Substitutions in a nanobody designed against ribosome-binding factor A

The target was ribosome-binding factor A from the Terrabacteria group.

Target sequence: MSIKTKRIASLLMEEISDILQNEVNDSDIRFVTITDCKVDADLTLAQVYCTVLDESKKDKCLHDLNEAKGFIKTELAKRKLEIRRIPDLRFIYDESIEYASRIEKIISEINE

Starting nanobody, numbered sequentially along the chain: QVQLQESGGGLVQAGGSLRLSCTTSGLTSGIYQYSWFRQAPGEEREFVGAILRKTGITDYADSVKGRFTISRDNAKNTFYLQMNSLKTEDTAVYYCAANVRDRGGSGRVYLYWGQGTQVTVSS

The predicted pose of the binder on its target:
């Protein structure tokens, strides 16, 4: 990704995270963590990677996120972001348990 | 750079109640979510519940729903687990955790953990 595309991806991560926490009523997606975002250069698609702390809710969360795409796009549009358009959203579960576990372990060892 | 410390663990009889506290310190402004986990001997760490720091909205694992309540006091950088109607299967080491978003760069999320407090529920 280019520098511009990386900036847009970071902006979308922040704004989508805020929307999930503050604007949605579905408790199953309110606690989703956005771990990464990849946006194409023409802003047609954003691949939004996500995970949950309660892994038993993985399938329901992914289903509910994809059902809420339209609502999330509408909320993004209300924020009047300085981008030429709001890309379509595809929510992808972050299967990298190793990534999250490795970061958690390193942080935990530092804090001891 | 967030430190977490649990307190309030101990021995309690089945049907009893216990309240755990978790105090956060350090660079706490980036915390957006608090959570509780537990781990019994020989088992994987299990999600107990979470609370959003800003709104106070909560979510719970099915096994504790209706018996456990999470709350927080943002002014004290502290959150709580109120455990009621305790069962022997609730015996575990309880860990508090905090999710922090790093706004200074990549937007990465970090999960910080406490050291754990033992809860033992006797029959």
């Amino acid at each position: 990704m280019s520098i511009k595309t990386k900036r847009i991806a970071s902006l979308l991560m922040e704004e989508i995270s805020d929307i999930l926490q503050n604007e949605v009523n579905d408790s199953d997606i309110r606690f989703v963590t956005i771990t990464d975002c990849k946006v194409d250069a023409d802003l047609t698609l954003a691949q939004v990677y996500c995970t949950v702390l309660d892994e038993s809710k993985k399938d329901k969360c992914l289903h509910d996120l994809n059902e809420a795409k339209g609502f999330i796009k509408t909320e993004l549009a209300k924020r009047k972001l300085e981008i030429r358009r709001i890309p379509d959203l595809r929510f992808i579960y972050d299967e990298s348990i190793e990534y999250a576990s490795r970061i958690e372990k390193i942080i935990s060892e530092i804090n001891e | 750079q967030v430190q977490l410390q649990e307190s309030g663990g101990g021995l309690v009889q089945a049907g009893g109640s216990l309240r755990l506290s978790c105090t956060t310190s350090g660079l706490t402004s980036g915390i957006y979510q608090y959570s509780w986990f537990r781990q019994a001997p020989g088992e994987e760490r299990e999600f107990v519940g979470a609370i959003l720091r800003k709104t106070g909205i909560t979510d719970y694992a099915d096994s504790v729903k209706g018996r456990f309540t999470i709350s927080r006091d943002n002014a004290k950088n502290t959150f709580y687990l109120q455990m009621n109607s305790l069962k022997t299967e609730d015996t575990a080491v309880y860990y508090c955790a905090a999710n922090v978003r790093d706004r200074g760069g990549s937007g990465r999320v970090y999960l910080y953990w406490g050291q754990g407090t033992q809860v033992t529920v006797s029959s």

All structures and changes in binding described here came from computation, not from measurement.

(1) The first trial, R108K in CDR3, was predicted to be neutral, and the starting nanobody remained the working design. The arginine had formed a hydrogen bond with target Y99, whereas the lysine found no lasting partner. That bond therefore appeared to contribute little to the starting interface.

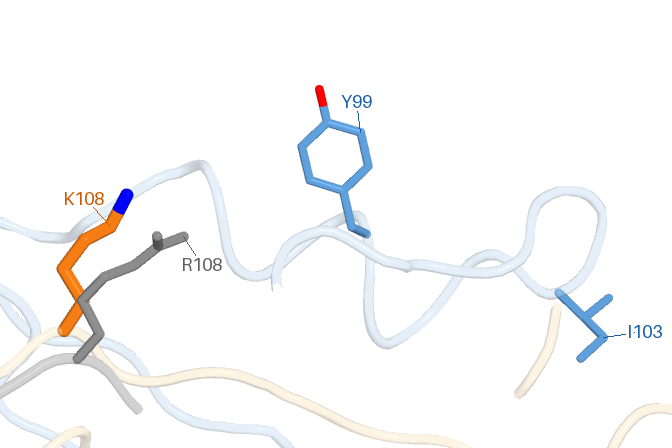
R108K beside target Y99 and I103, with the old side chain in gray, the new one in orange and target residues in blue. Dashes in these pictures mark polar contacts in a single prediction; the description keeps to bonds found in a majority of the models.

(2) With R101H/L111N, both in CDR3, predicted binding was weaker. R101 had made hydrogen bonds to target S17 and the backbone of target I34, while L111 had grazed target L53 and E104. The variant could not be placed reliably on the target. Histidine may have lacked the reach of arginine, but the two substitutions were not tested separately.

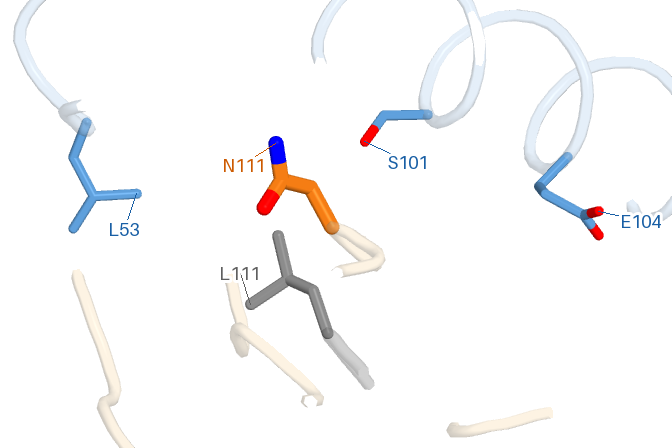
L111N with target L53, S101 and E104.

(3) The CDR1 pair G30S/Y32L came out ahead in the prediction and became the working design. Position 30 had no stable contact before or after. Y32 had rested against target Q21 and hydrogen-bonded to target T33, both of which leucine only brushed. Binder Q33 now bonded to target T33, and binder R101 gained packing with target M13 and a salt bridge to target E14. These gains may have outweighed the packing lost by binder Q33 and W113, on target F31 and E104 respectively, although neither substitution could be credited alone.

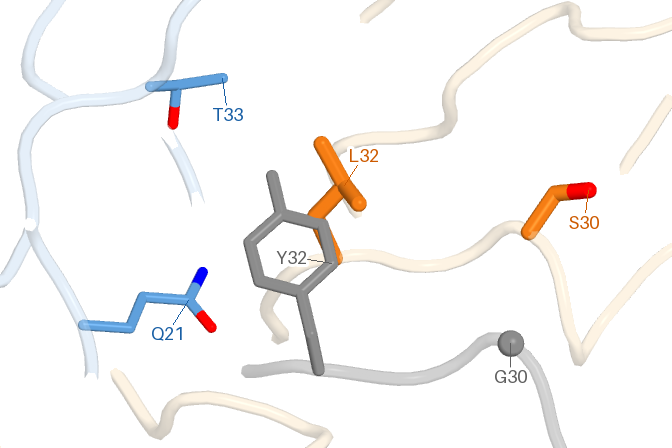
Y32L and G30S with target Q21 and T33.

(4) Predicted affinity fell with Y110I/L111M in CDR3. Isoleucine lost the tyrosine's faint contact with target I97, and methionine only skimmed target L53 and I97, where leucine had packed against L53. The salt bridge from binder R101 to target E14 also disappeared. Either the looser hydrophobic fit or the lost charge pair could have contributed.

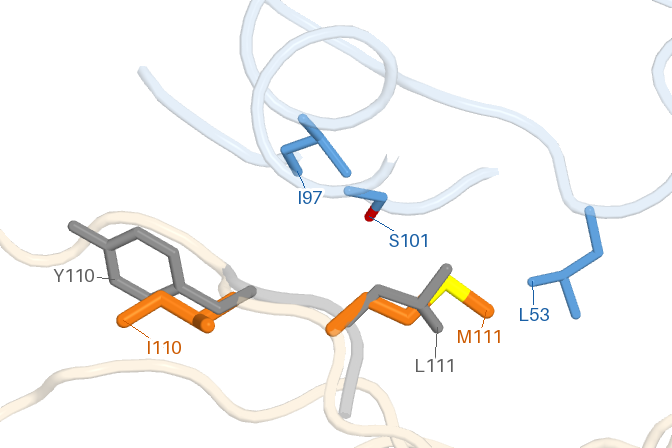
L111M and Y110I with target L53, I97 and S101.

(5) D59T/R103Y, spanning CDR2 and CDR3, made the modelled interaction much weaker. D59 had lain against target F31 and formed a salt bridge with target K57, while R103 had paired with target E14. Both replacements were uncharged, so neither could sustain a salt bridge, and no dependable binding arrangement emerged.

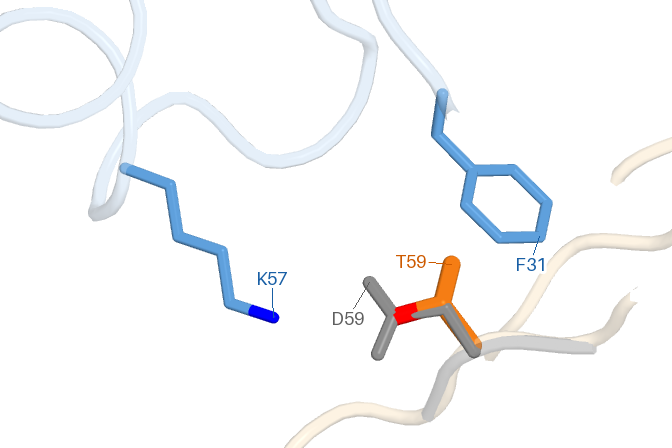
D59T with target F31 and K57, the variant superimposed on the earlier design's pose.

(6) I51R in CDR2 was predicted to be beneficial and was carried forward. Isoleucine had only marginal contact with target F31, and arginine had no persistent contact, so the effect was presumably indirect. Binder Q33 gained a hydrogen bond to the backbone of target F31, and binder N99 gained packing and a hydrogen bond with target T33. Binder R101, however, lost its bond to the backbone of target I34.

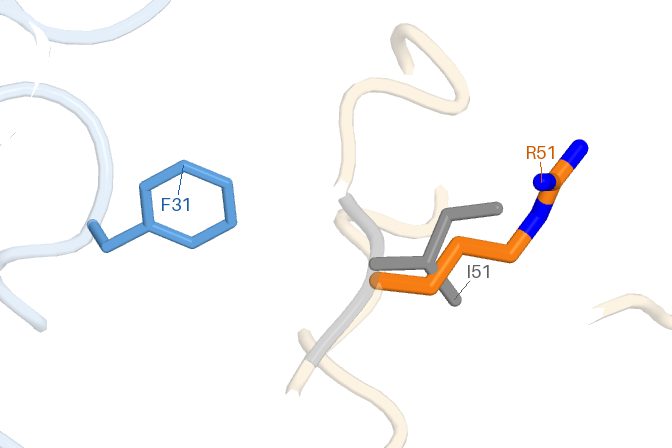
I51R with target F31.

(7) D59T alone, in CDR2, came out far behind the working design in the prediction. The aspartate had still contacted target F31 and K57, whereas the threonine variant could not be positioned with confidence. This pointed to a need for a negative charge opposite the lysine. It also suggested that D59T could have sufficed for the result of trial 5, leaving the effect of R103Y unknown.

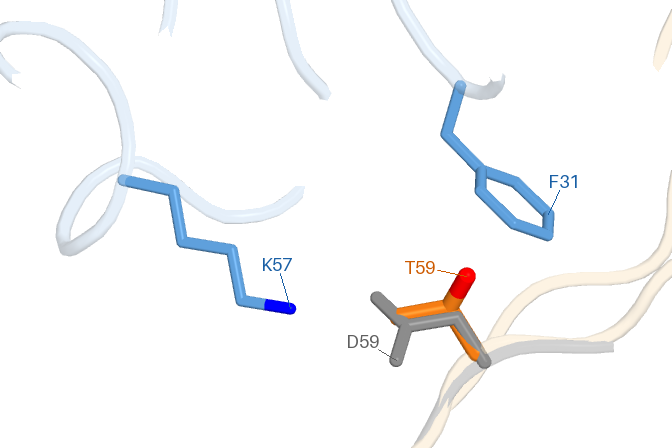
D59T overlaid on the earlier design's pose, with target F31 and K57.

(8) Predicted binding was much weaker with Y110R in CDR3. The tyrosine had leaned on target S101, but the arginine made no lasting contact. The nanobody shifted, and its R101 and R103 both lost their salt bridges to target E14. A further positive charge may have unsettled a loop already rich in arginine.

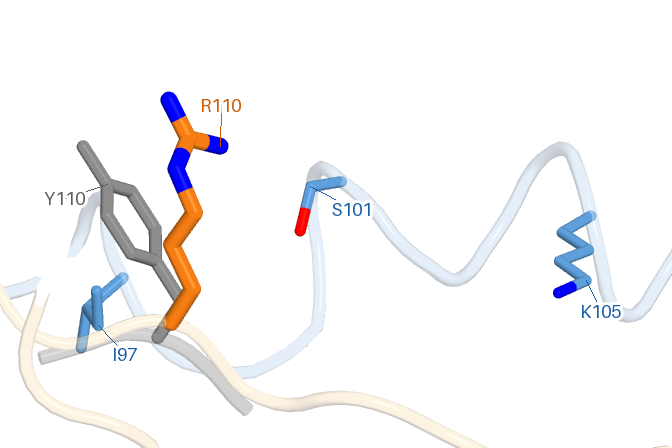
Y110R with target I97, S101 and K105.

(9) L111A/Y112V, which shortened adjacent CDR3 side chains, was predicted to be deleterious. Alanine gave up the leucine's packing against target L53 and merely grazed target I97 and Y99, while valine lost the tyrosine's light touch on target K105. The nanobody moved, breaking the bonds from its Q33 to the target F31 backbone and from its D59 to target K57. Reduced hydrophobic bulk beside target L53 was one plausible cause.

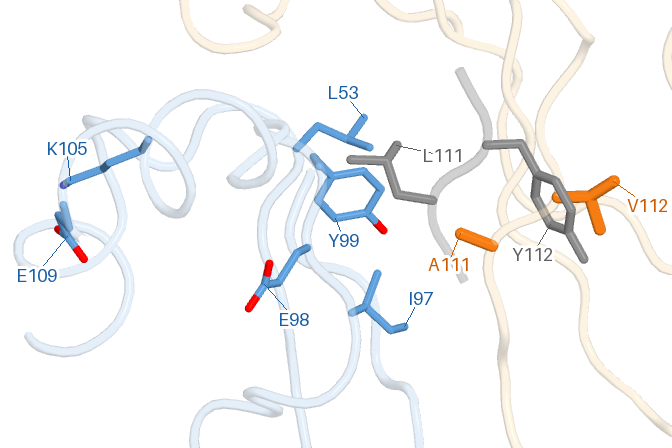
L111A and Y112V with target residues including L53, I97, Y99 and K105.

(10) Predicted affinity fell sharply with R108W in CDR3. In this working design, R108 lay against target D36 and formed a salt bridge with it, whereas tryptophan settled against target S96. The binding geometry changed, and binder L52, N99 and R101 lost packing with target R30, T33 and M13, respectively. Unlike the lysine of trial 1, tryptophan removed the positive charge, which probably mattered now that it had an acidic partner.

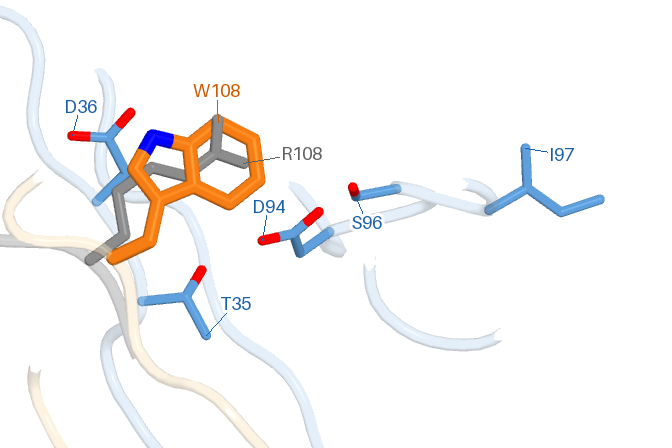
R108W with target T35, D36, D94, S96 and I97.

(11) The modelled interaction became weaker with G107F/R108N, also in CDR3. Glycine had scarcely reached target M13, while phenylalanine packed against target S96, Y99 and A100. Asparagine replaced the salt bridge with hydrogen bonds to target D36 and the target T35 backbone. The nanobody shifted and lost the same packing as in trial 10, but gained other contacts, including its V109 against target I97. These additions apparently did not make up for the losses.

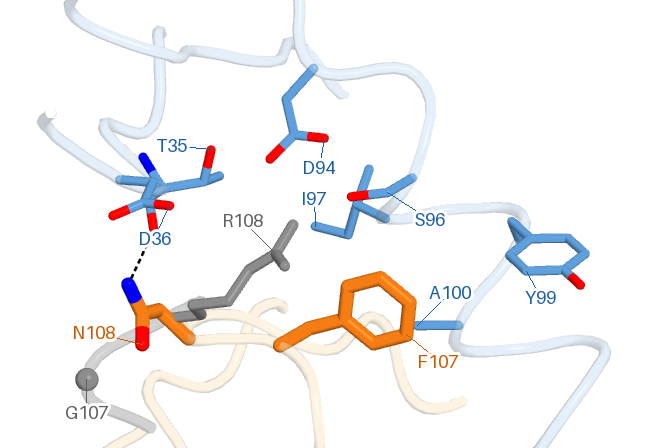
R108N and G107F with target residues including T35, D36, S96, Y99 and A100.

(12) Predicted affinity rose with I57L in CDR2, and the substitution joined the working design. Isoleucine had packed against target R30 and F31, whereas leucine touched these and target Q21 only lightly. Binder A50 and L52 also lost packing with target F31 and R30, respectively. The contacts did not explain the improvement.

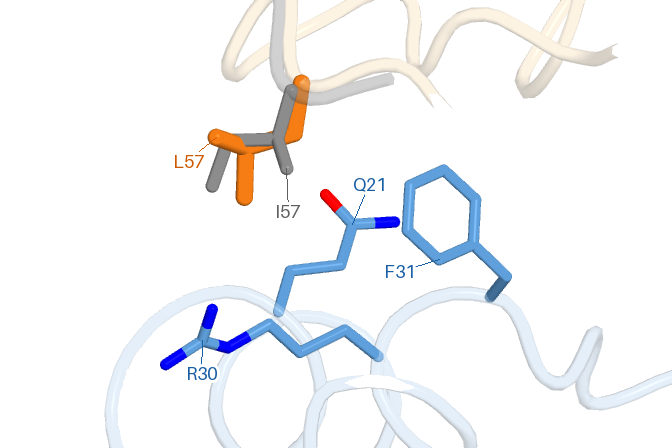
I57L with target Q21, R30 and F31.

(13) Y110L in CDR3 came out behind in the prediction. Leucine packed against target A100 and E104, where tyrosine had only brushed A100, but binder N99 lost its hydrogen bond to target T33. As in trials 4 and 8, replacing Y110 coincided with a lost polar contact elsewhere, suggesting that the tyrosine helped to shape the loop.

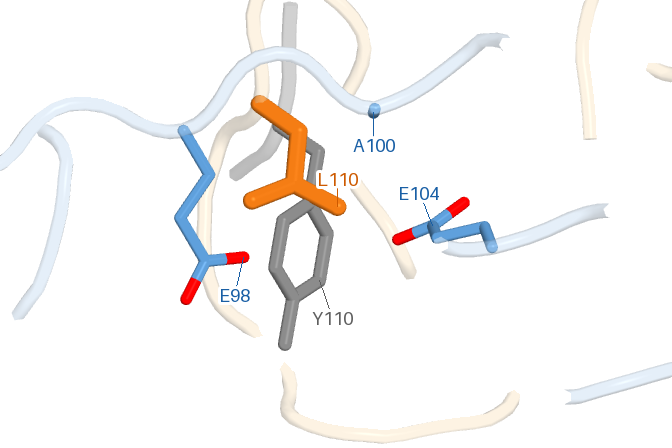
Y110L with target E98, A100 and E104.

(14) L52F/R108S, in CDR2 and CDR3, was predicted to be strongly deleterious. Phenylalanine preserved the leucine's packing with target Q21 and F31. R108 had by now formed salt bridges with target D36 and D94 and a hydrogen bond with target S96, whereas serine offered only a hydrogen bond to D36. Binder V109 lost packing with target T33, although binder T55 and L57 gained contacts with target Q21. Loss of the arginine was the likelier cause, in keeping with trial 10, but L52F could not be excluded.

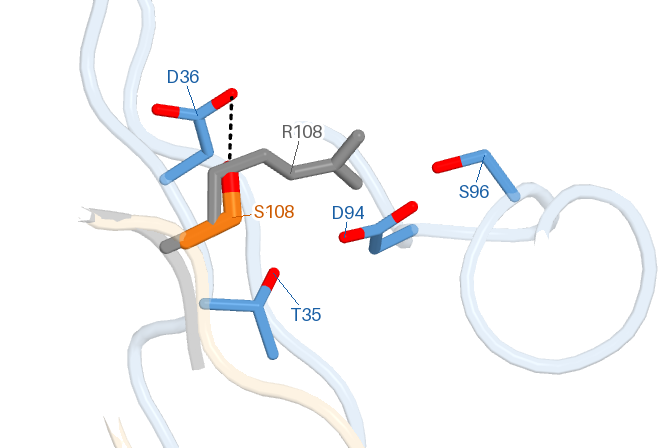
R108S with target T35, D36, D94 and S96.

(15) With N99S in CDR3, predicted binding was weaker. Asparagine had both packed against and hydrogen-bonded to target T33, while serine made only glancing contact with target L53. Binder Q33 also lost its packing with that leucine. Although polar, serine was probably too short to reach the threonine.

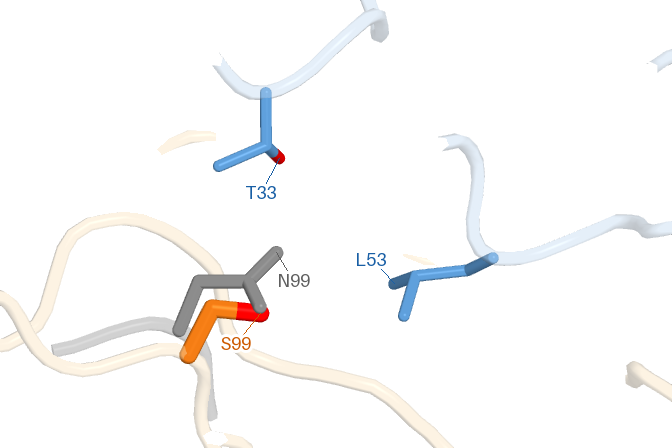
N99S with target T33 and L53.

(16) Q33F in CDR1 left the modelled interaction far weaker. Glutamine had hydrogen-bonded to target T33 and the target F31 backbone while resting against target L53. The variant had no reliable placement, plausibly because the bulky ring could not replace the amide's hydrogen bonds.

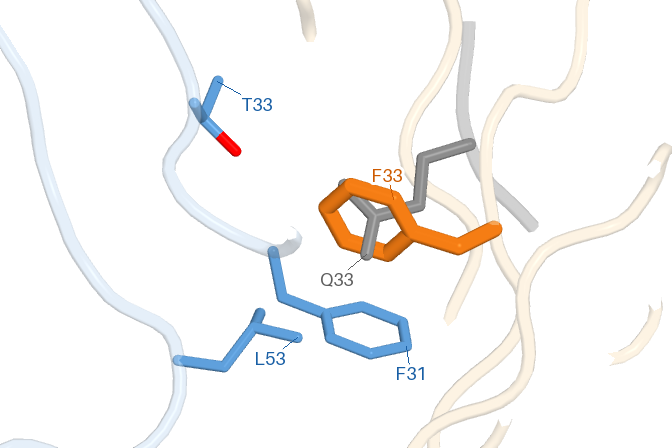
Q33F with target F31, T33 and L53.

The best design overall was that of trial 12, carrying G30S/Y32L/I51R/I57L. Its predicted binding was much stronger than that of the starting nanobody, and its interface was modelled with confidence.

Final sequence: QVQLQESGGGLVQAGGSLRLSCTTSGLTSSILQYSWFRQAPGEEREFVGARLRKTGLTDYADSVKGRFTISRDNAKNTFYLQMNSLKTEDTAVYYCAANVRDRGGSGRVYLYWGQGTQVTVSS

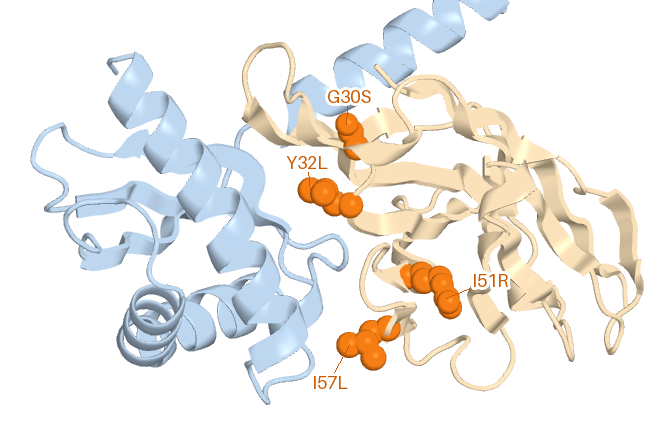
The whole final complex, with the target in pale blue, the binder in pale orange and the side chains that differ from the start as orange spheres.

Taken together, the predictions favored a binder that matched the target's charges: aspartate at position 59 opposite target K57, and arginine at 108 opposite target D36 and D94. Arginines at 101 and 103 paired with target E14, although neither was tested alone. The predictions also favored amide side chains at binder positions 33 and 99, which hydrogen-bonded to target T33. Hydrophobic residues completed the modelled interface, with binder F37, F47 and L111 against target L53, binder L52 against target Q21 and F31, and binder V109 along the target strand at T33 and T35, where it also made a backbone hydrogen bond. Their individual contributions were not isolated.

The predictions disfavored removing the charge at binder position 59 or 108, placing phenylalanine at 33, shortening N99, and replacing Y110 despite its sparse contacts. Every pair of substitutions that replaced binder L111 also came out behind. The favored changes lay in CDR1 and CDR2, at positions left with little or no direct contact, and they preserved the side chains that carried the interface.